# Mutations in a minibinder designed against a DUF2853 family protein

Target, a DUF2853 family protein: MGKRDDLIAQYAEDLKNKCGMEPDMDLLTKVTIGCGPAIYNADASTVASSQASELETVKEKFLMKKLGLADGPELMEAINKVIETYGKSERNKYRAVVYYMLTKHFGKEAVYG

Starting minibinder: SLRKKMIAYIMQYLDSKEDAEKIYALEAMIDFAKEYIKKMKKLGKLSKEDEKMLMEMYKIAQKELKKLKKKQQ

A model of the two together, with the target as the first chain:
């Protein structure tokens, strides 16, 4: 059982138990693989939602660049909604879970094929 | 910081659409892991947690790199 499979199982648990979503395991796996090998850095595997610069990075590098979305107020609104859904006090907001929820929010599953 | 560097690698990989871009990013991760471990060991500043984490990234990056380079041939 690989380290990646362990992480994906943990992400699926968070989606179900903290975010109220039944995980699409194919999409979640593709989102995780798309983050590349640096996702195994435990600190980098989370989004520090209290830091505005990290949320701006999610908007610019994920939503705009990876998902191809045009800049607009709806991008940060969706990020804030995802953060609230996960739970503002949750210390371990996993990057792949945030990205998964944003992908579903904007209907951009096709980016992952 | 190591966190910021790893986040930068995640963002670079997300932006890599072609296999050649992915190969470039993977090689950068491999080189960084090797040089960071060597440097921080010499300075006495390498934590066991950081070493384990970077070696795992290195191992997975090498495996993926081998697969992508084979696909290019």
């Amino acid at each position: 059982m690989g380290k990646r499979d362990d992480l994906i199982a943990q992400y699926a648990e968070d989606l179900k138990n903290k975010c109220g979503m039944e995980p699409d395991m194919d999409l979640l796996t593709k989102v995780t693989i798309g983050c590349g090998p640096a996702i195994y850095n435990a600190d980098a595997s989370t989004v520090a939602s209290s830091q505005a610069s990290e949320l701006e990075t999610v908007k610019e590098k994920f939503l705009m660049k990876k998902l191809g979305l045009a800049d607009g107020p709806e991008l940060m609104e969706a990020i804030n909604k995802v953060i609230e859904t996960y739970g503002k006090s949750e210390r371990n907001k996993y990057r792949a879970v945030v990205y998964y929820m944003l992908t579903k929010h904007f209907g951009k599953e096709a980016v992952y094929g | 910081s190591l966190r910021k560097k790893m986040i930068a690698y995640i963002m670079q990989y997300l932006d890599s659409k072609e296999d050649a871009e992915k190969i470039y990013a993977l090689e950068a991760m491999i080189d960084f892991a090797k040089e960071y471990i060597k440097k921080m060991k010499k300075l006495g500043k390498l934590s066991k947690e950081d070493e384990k984490m970077l070696m795992e990234m290195y191992k997975i990056a090498q495996k993926e790199l081998k697969k992508l380079k084979k696909k290019q041939q």

The structures and binding effects described here are a computational model's plausible estimates, and none has been measured.

## 1. p.Met57Glu

Met57, in the binder's third helix, rests against target Pro37 and Ala38. With glutamate in its place, the modelled interface deteriorates sharply. Glu57 finds no stable partner and the binder shifts, losing the contact of its Met6 with Ala38 and the hydrogen bond from its Arg3 to the backbone of target Asp43. This nonpolar patch probably offers a carboxylate nothing to replace the water it would shed.

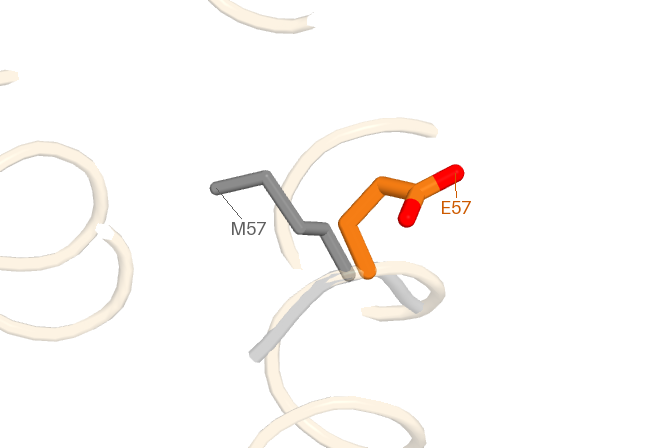
p.Met57Glu with the parent superposed on the new pose, the old side chain gray and the new one orange; target residues, blue in the close-ups, are too distant to be drawn here. Only one of the repeated predictions is pictured each time, with dashes for its possible hydrogen bonds; the text counts only contacts that most of the models share.

## 2. p.Met29Phe

From the second helix, binder Met29 also touches target Pro37. Phenylalanine here is predicted to be highly damaging. It makes no consistent contact with the target, and binder Ile60 loses Pro37 as well. A rigid ring may be unable to fit where flexible methionine does.

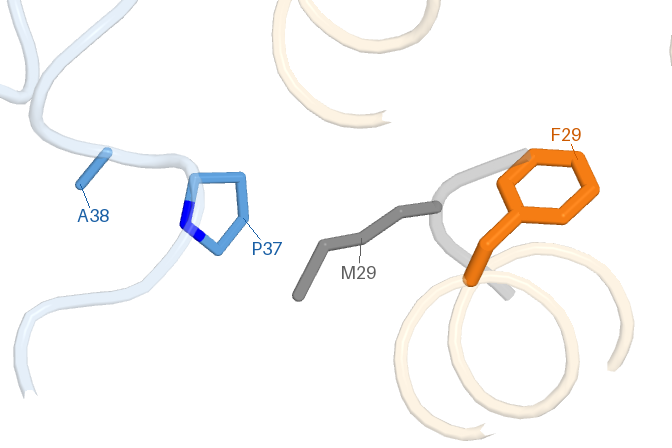
p.Met29Phe with target Pro37 and Ala38.

## 3. p.Tyr9Val

Tyr9, in the binder's first helix, only grazes target Ala38. On mutation to valine the modelled interface deteriorates severely, and the binder can no longer be placed reliably. So faint a contact does not explain the loss. Tyrosine may support the binder's own fold, and valine is a poor helix former.

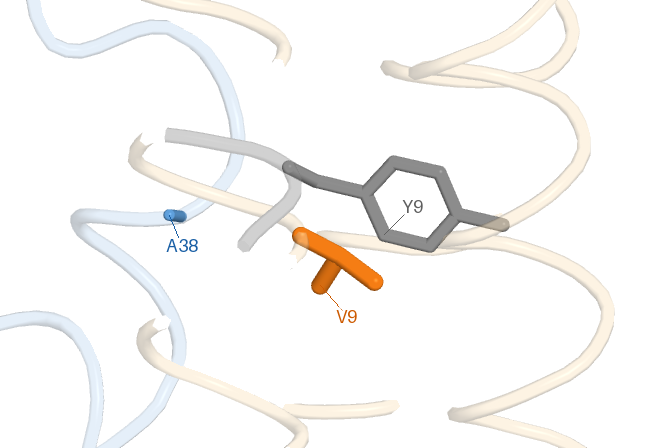
p.Tyr9Val beside target Ala38.

## 4. p.Ala61Met

The methyl group of binder Ala61, in the third helix, meets target Pro37. The prediction for methionine is strongly damaging, with no dependable bound arrangement. Both residues are nonpolar, so the likely difficulty is the room that the longer chain needs.

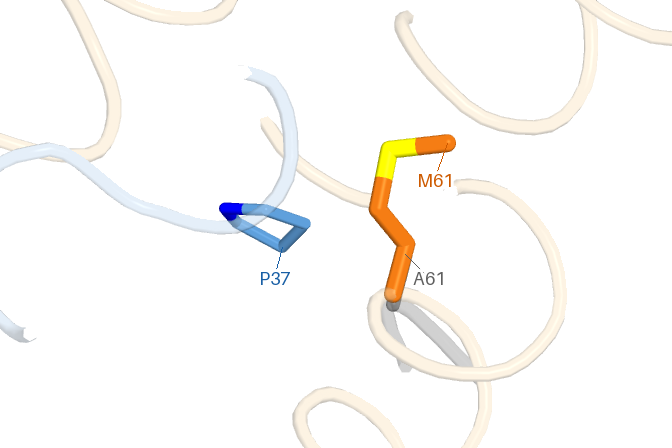
p.Ala61Met superposed on the parent's pose, with target Pro37.

## 5. p.Ala61Tyr

This variant puts an aromatic side chain at the same contact between binder Ala61 and target Pro37. The modelled interface deteriorates greatly, leaving the binder's position uncertain. Although tyrosine often stacks well on proline, its bulk here probably holds the helix away from the target.

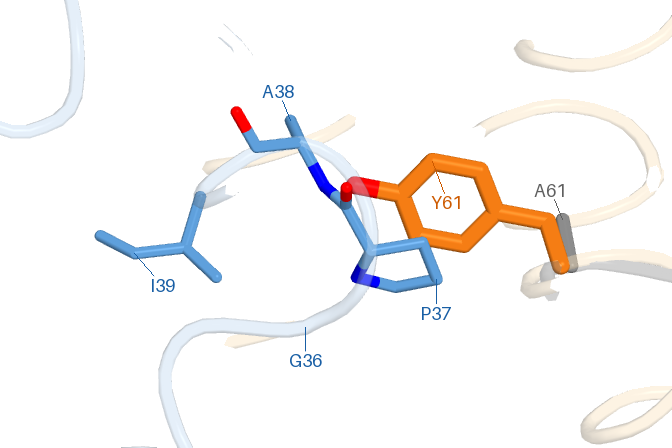
p.Ala61Tyr overlaid on the parent's pose, with target Gly36, Pro37, Ala38 and Ile39.

## 6. p.Ala61Val

Valine adds just two methyl groups to binder Ala61, where it touches target Pro37. The mutation is predicted to be very damaging, and no credible complex emerges. The space appears too tight for even modest growth, and branching next to the backbone may also strain the helix.

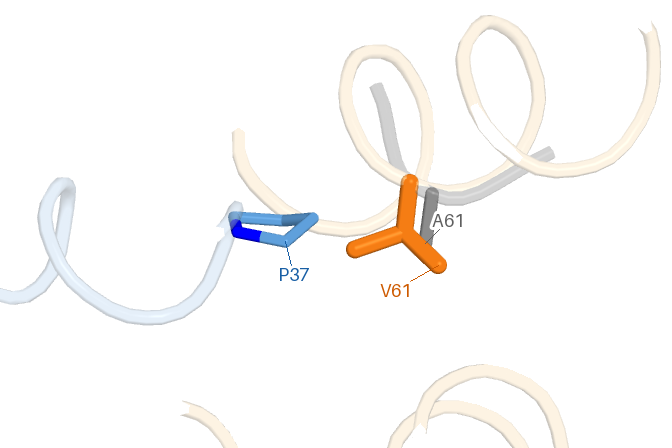
p.Ala61Val placed in the parent's pose, beside target Pro37.

## 7. p.Asp15Tyr

Binder Asp15, at the end of the first helix, lies against target Lys65 and forms a salt bridge with it. Tyrosine makes the modelled interface deteriorate drastically, to the point that the docking is unreliable. A bulky neutral ring presumably suits this lysine-rich surface less well than an acid does.

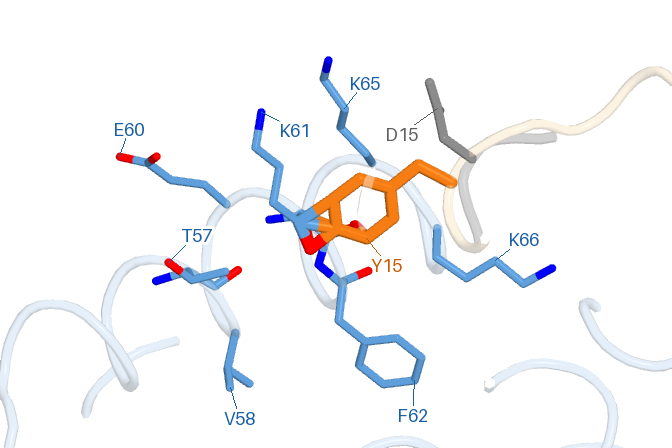
p.Asp15Tyr among target Thr57, Val58, Glu60, Lys61, Phe62, Lys65 and Lys66.

## 8. p.Met53Gln

In the binder's third helix, Met53 leans on Asn41, a loop residue of the target. With glutamine, the modelled interface improves. Gln53 touches both Asn41 and Ala42, and hydrogen-bonds to Asn41 and to the Ala42 backbone. The amide probably succeeds by keeping a similar reach while engaging polar groups that methionine leaves unpaired. This variant becomes the parent.

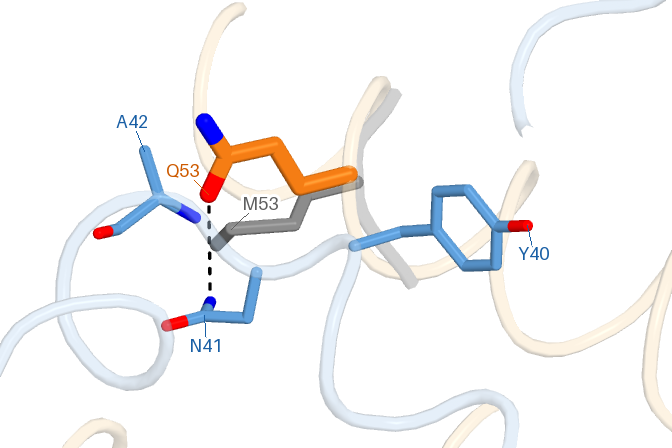
p.Met53Gln with target Tyr40, Asn41 and Ala42.

## 9. p.Gln53Leu

Leucine replaces the binder's Gln53, which touches and hydrogen-bonds to target Asn41 and Ala42. The change is predicted to be damaging. Leu53 keeps only a packing contact with Asn41, much like the original methionine, supporting the inference that the hydrogen bonds are what matters. The parent retains glutamine.

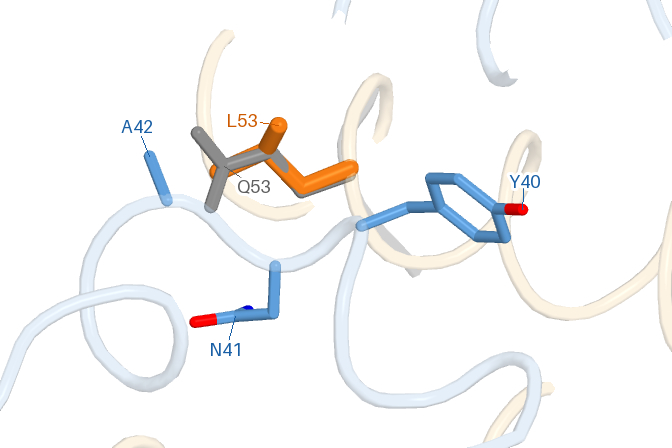
p.Gln53Leu with target Tyr40, Asn41 and Ala42.

## 10. p.Tyr13Ile

Tyr13, in the binder's first helix, covers target Cys35 and Gly36. The modelled interface deteriorates when it becomes isoleucine. Ile13 still reaches both residues, while binder Gln53 stops packing against target Ala42. The contacts give no full explanation, but a broad ring may cover the exposed backbone at a glycine better than a branched chain can.

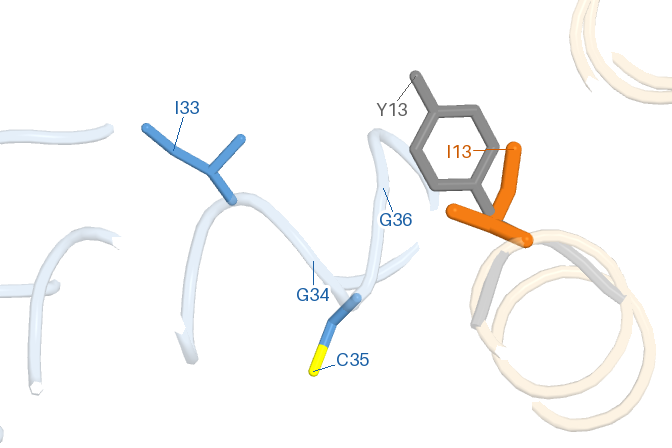
p.Tyr13Ile near target Ile33, Gly34, Cys35 and Gly36.

## 11. p.Ile7Val

Binder Ile7 sits in the first helix, against target Ala44. Shortening it to valine is predicted to be tolerated, with essentially no change. Val7 preserves the contact, suggesting that the extra carbon contributes little. The parent keeps isoleucine.

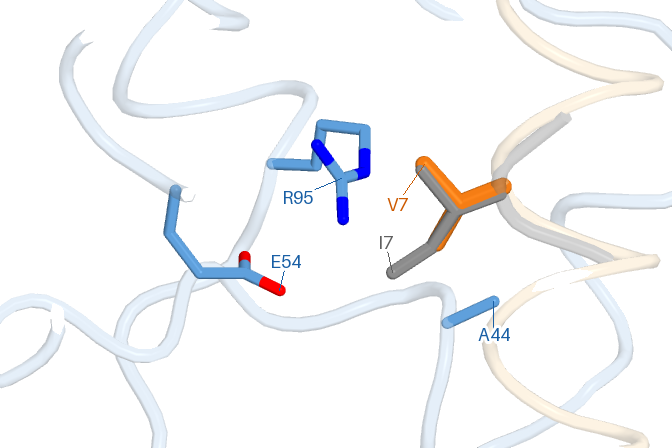
p.Ile7Val with target Ala44, Glu54 and Arg95.

## 12. p.Asp15Glu

This mutation lengthens binder Asp15, the salt-bridge partner of target Lys65, by one methylene. The modelled interface stays about the same. Glu15 still lies along Lys65 but pairs its charge with target Lys61. Together with the tyrosine variant, this suggests that the negative charge matters more than which lysine it meets. The mutation is not carried forward.

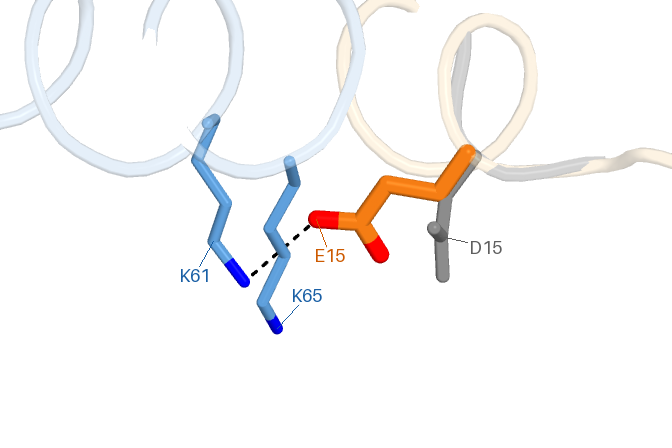
p.Asp15Glu with target Lys61 and Lys65.

## 13. p.Arg3Tyr

Near the start of the first helix, binder Arg3 touches target Asp43, hydrogen-bonds to the backbones of Asp43 and Thr46, and forms a salt bridge with Glu54. It also lies close to the target's similarly charged Arg95. Tyrosine is predicted to be severely damaging and yields no trustworthy pose. Any relief from repulsion is probably outweighed by losing the guanidinium group, which serves several acceptors at once.

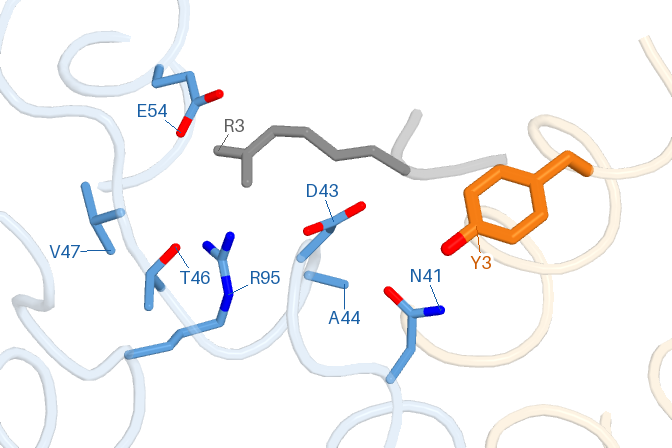
p.Arg3Tyr superposed on the parent's pose, with target Asn41, Asp43, Ala44, Thr46, Val47, Glu54 and Arg95.

## 14. p.Ala61Ile

Binder Ala61, still in contact with target Pro37, now becomes isoleucine. The modelled interface deteriorates markedly, and the binder has no well-defined placement. Flexible, aromatic and branched replacements all fare alike, which points to size as the shared problem.

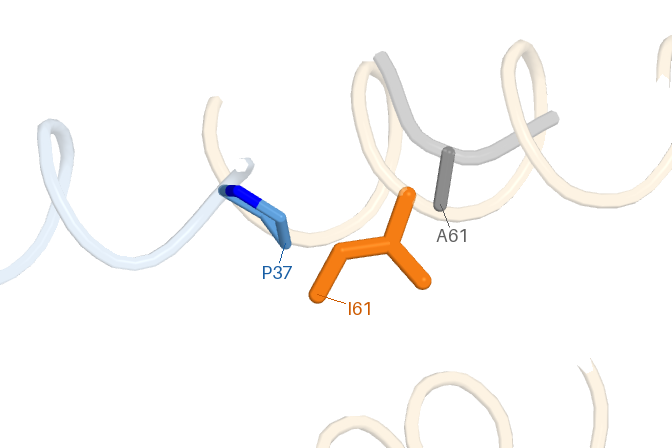
p.Ala61Ile beside target Pro37.

## 15. p.Met57Ile

This variant exchanges the binder's Met57, which rests on target Pro37 and Ala38, for a branched hydrocarbon. Isoleucine is predicted to be advantageous. It holds both contacts and adds target Tyr40 and Asn41, although binder Gln53 no longer packs against Ala42. Unlike glutamate, it keeps the site nonpolar, and its compact shape seems to fit better than methionine's. The new parent carries p.Met53Gln+p.Met57Ile.

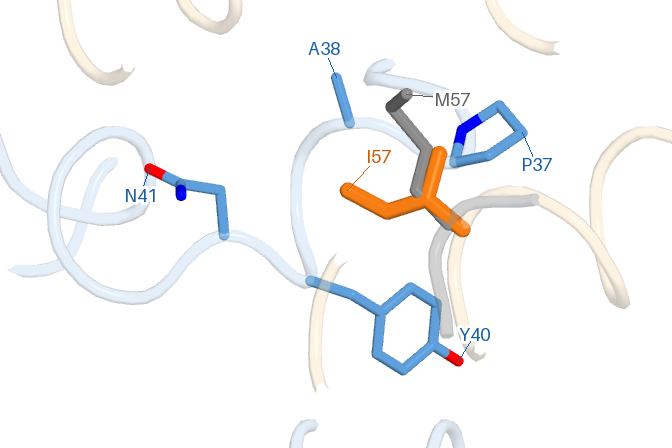
p.Met57Ile with target Pro37, Ala38, Tyr40 and Asn41.

## 16. p.Tyr13Asn

A small amide replaces binder Tyr13 over target Cys35 and Gly36. The predicted effect is heavily damaging, with no convincing binding mode. Isoleucine's milder penalty suggests that this site needs nonpolar cover, which tyrosine supplies well, isoleucine partly and asparagine hardly at all.

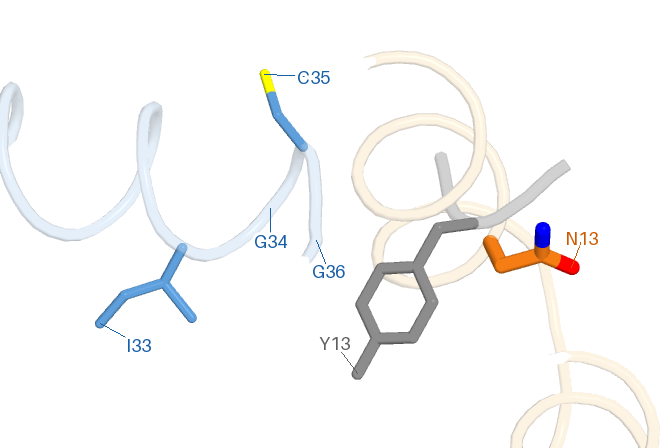
p.Tyr13Asn overlaid on the parent's pose, with target Ile33, Gly34, Cys35 and Gly36.

## 17. p.Lys17Tyr

Binder Lys17, in the loop after the first helix, makes only marginal contact with target Lys65. With tyrosine, the modelled interface deteriorates profoundly and the complex is no longer predicted with confidence. The contacts do not account for this, though a disturbance of the binder's own structure is possible.

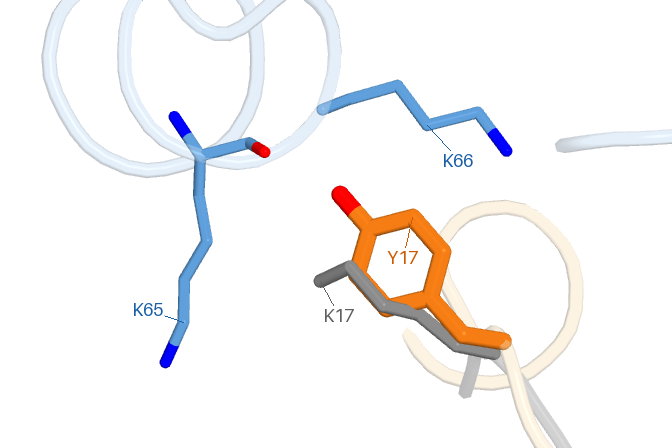
p.Lys17Tyr placed in the parent's pose, near target Lys65 and Lys66.

## 18. p.Ile60Asp

Ile60, in the binder's third helix, lies against target Pro37 and Tyr40. Aspartate here is predicted to be advantageous. Asp60 gives up Pro37 but stays against Tyr40 and gains a hydrogen bond to it, while binder Glu56 loses its own contact with that tyrosine. The position is probably exposed enough for a carboxylate to remain partly hydrated, and here, unlike at position 57, the acid finds a partner. The mutation is kept.

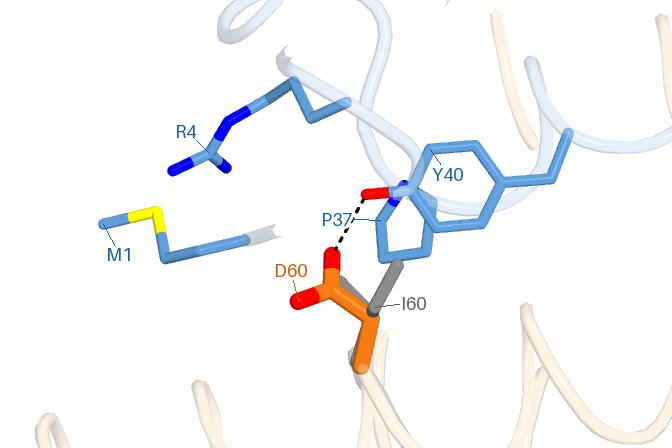
p.Ile60Asp with target Met1, Arg4, Pro37 and Tyr40.

## The resulting design

The best design carries p.Met53Gln+p.Met57Ile+p.Ile60Asp, all in the third helix. Its modelled interface is greatly improved over the starting one and is predicted with confidence.

Final minibinder: SLRKKMIAYIMQYLDSKEDAEKIYALEAMIDFAKEYIKKMKKLGKLSKEDEKQLMEIYKDAQKELKKLKKKQQ

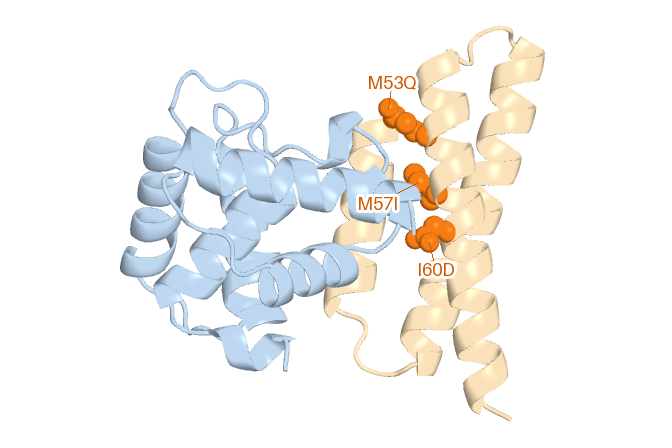
The final complex, with the target pale blue, the binder pale orange and the side chains that differ from the start shown as orange spheres.

## What the predictions favor

The predictions favor a closely fitted nonpolar surface around target Cys35 to Ala38. Binder Leu26, Met29, Ile57 and Ala61 surround Pro37, and Tyr13 covers Cys35 and Gly36. Among the residues tried, the model prefers methionine at binder position 29, isoleucine at 57, alanine at 61 and tyrosine at 13. Binder Met6, Ile10, Met11 and Leu14 add packing along the first helix, but their importance is untested. Either isoleucine or valine serves at position 7.

Around this center, the predictions favor polar side chains with specific partners. Binder Arg3 engages target Glu54 and the backbones of Asp43 and Thr46, and an acid at position 15 pairs with target Lys61 or Lys65. Binder Gln53 hydrogen-bonds to target Asn41 and Ala42, and Asp60 to target Tyr40.

The model argues against enlarging binder Ala61, putting phenylalanine at 29 or glutamate at 57, shrinking Tyr13, and stripping the charge or amide from positions 3, 15 and 53. It also favors keeping binder Tyr9 and Lys17, whose sparse contacts with the target give little warning of the predicted cost of the replacements tried.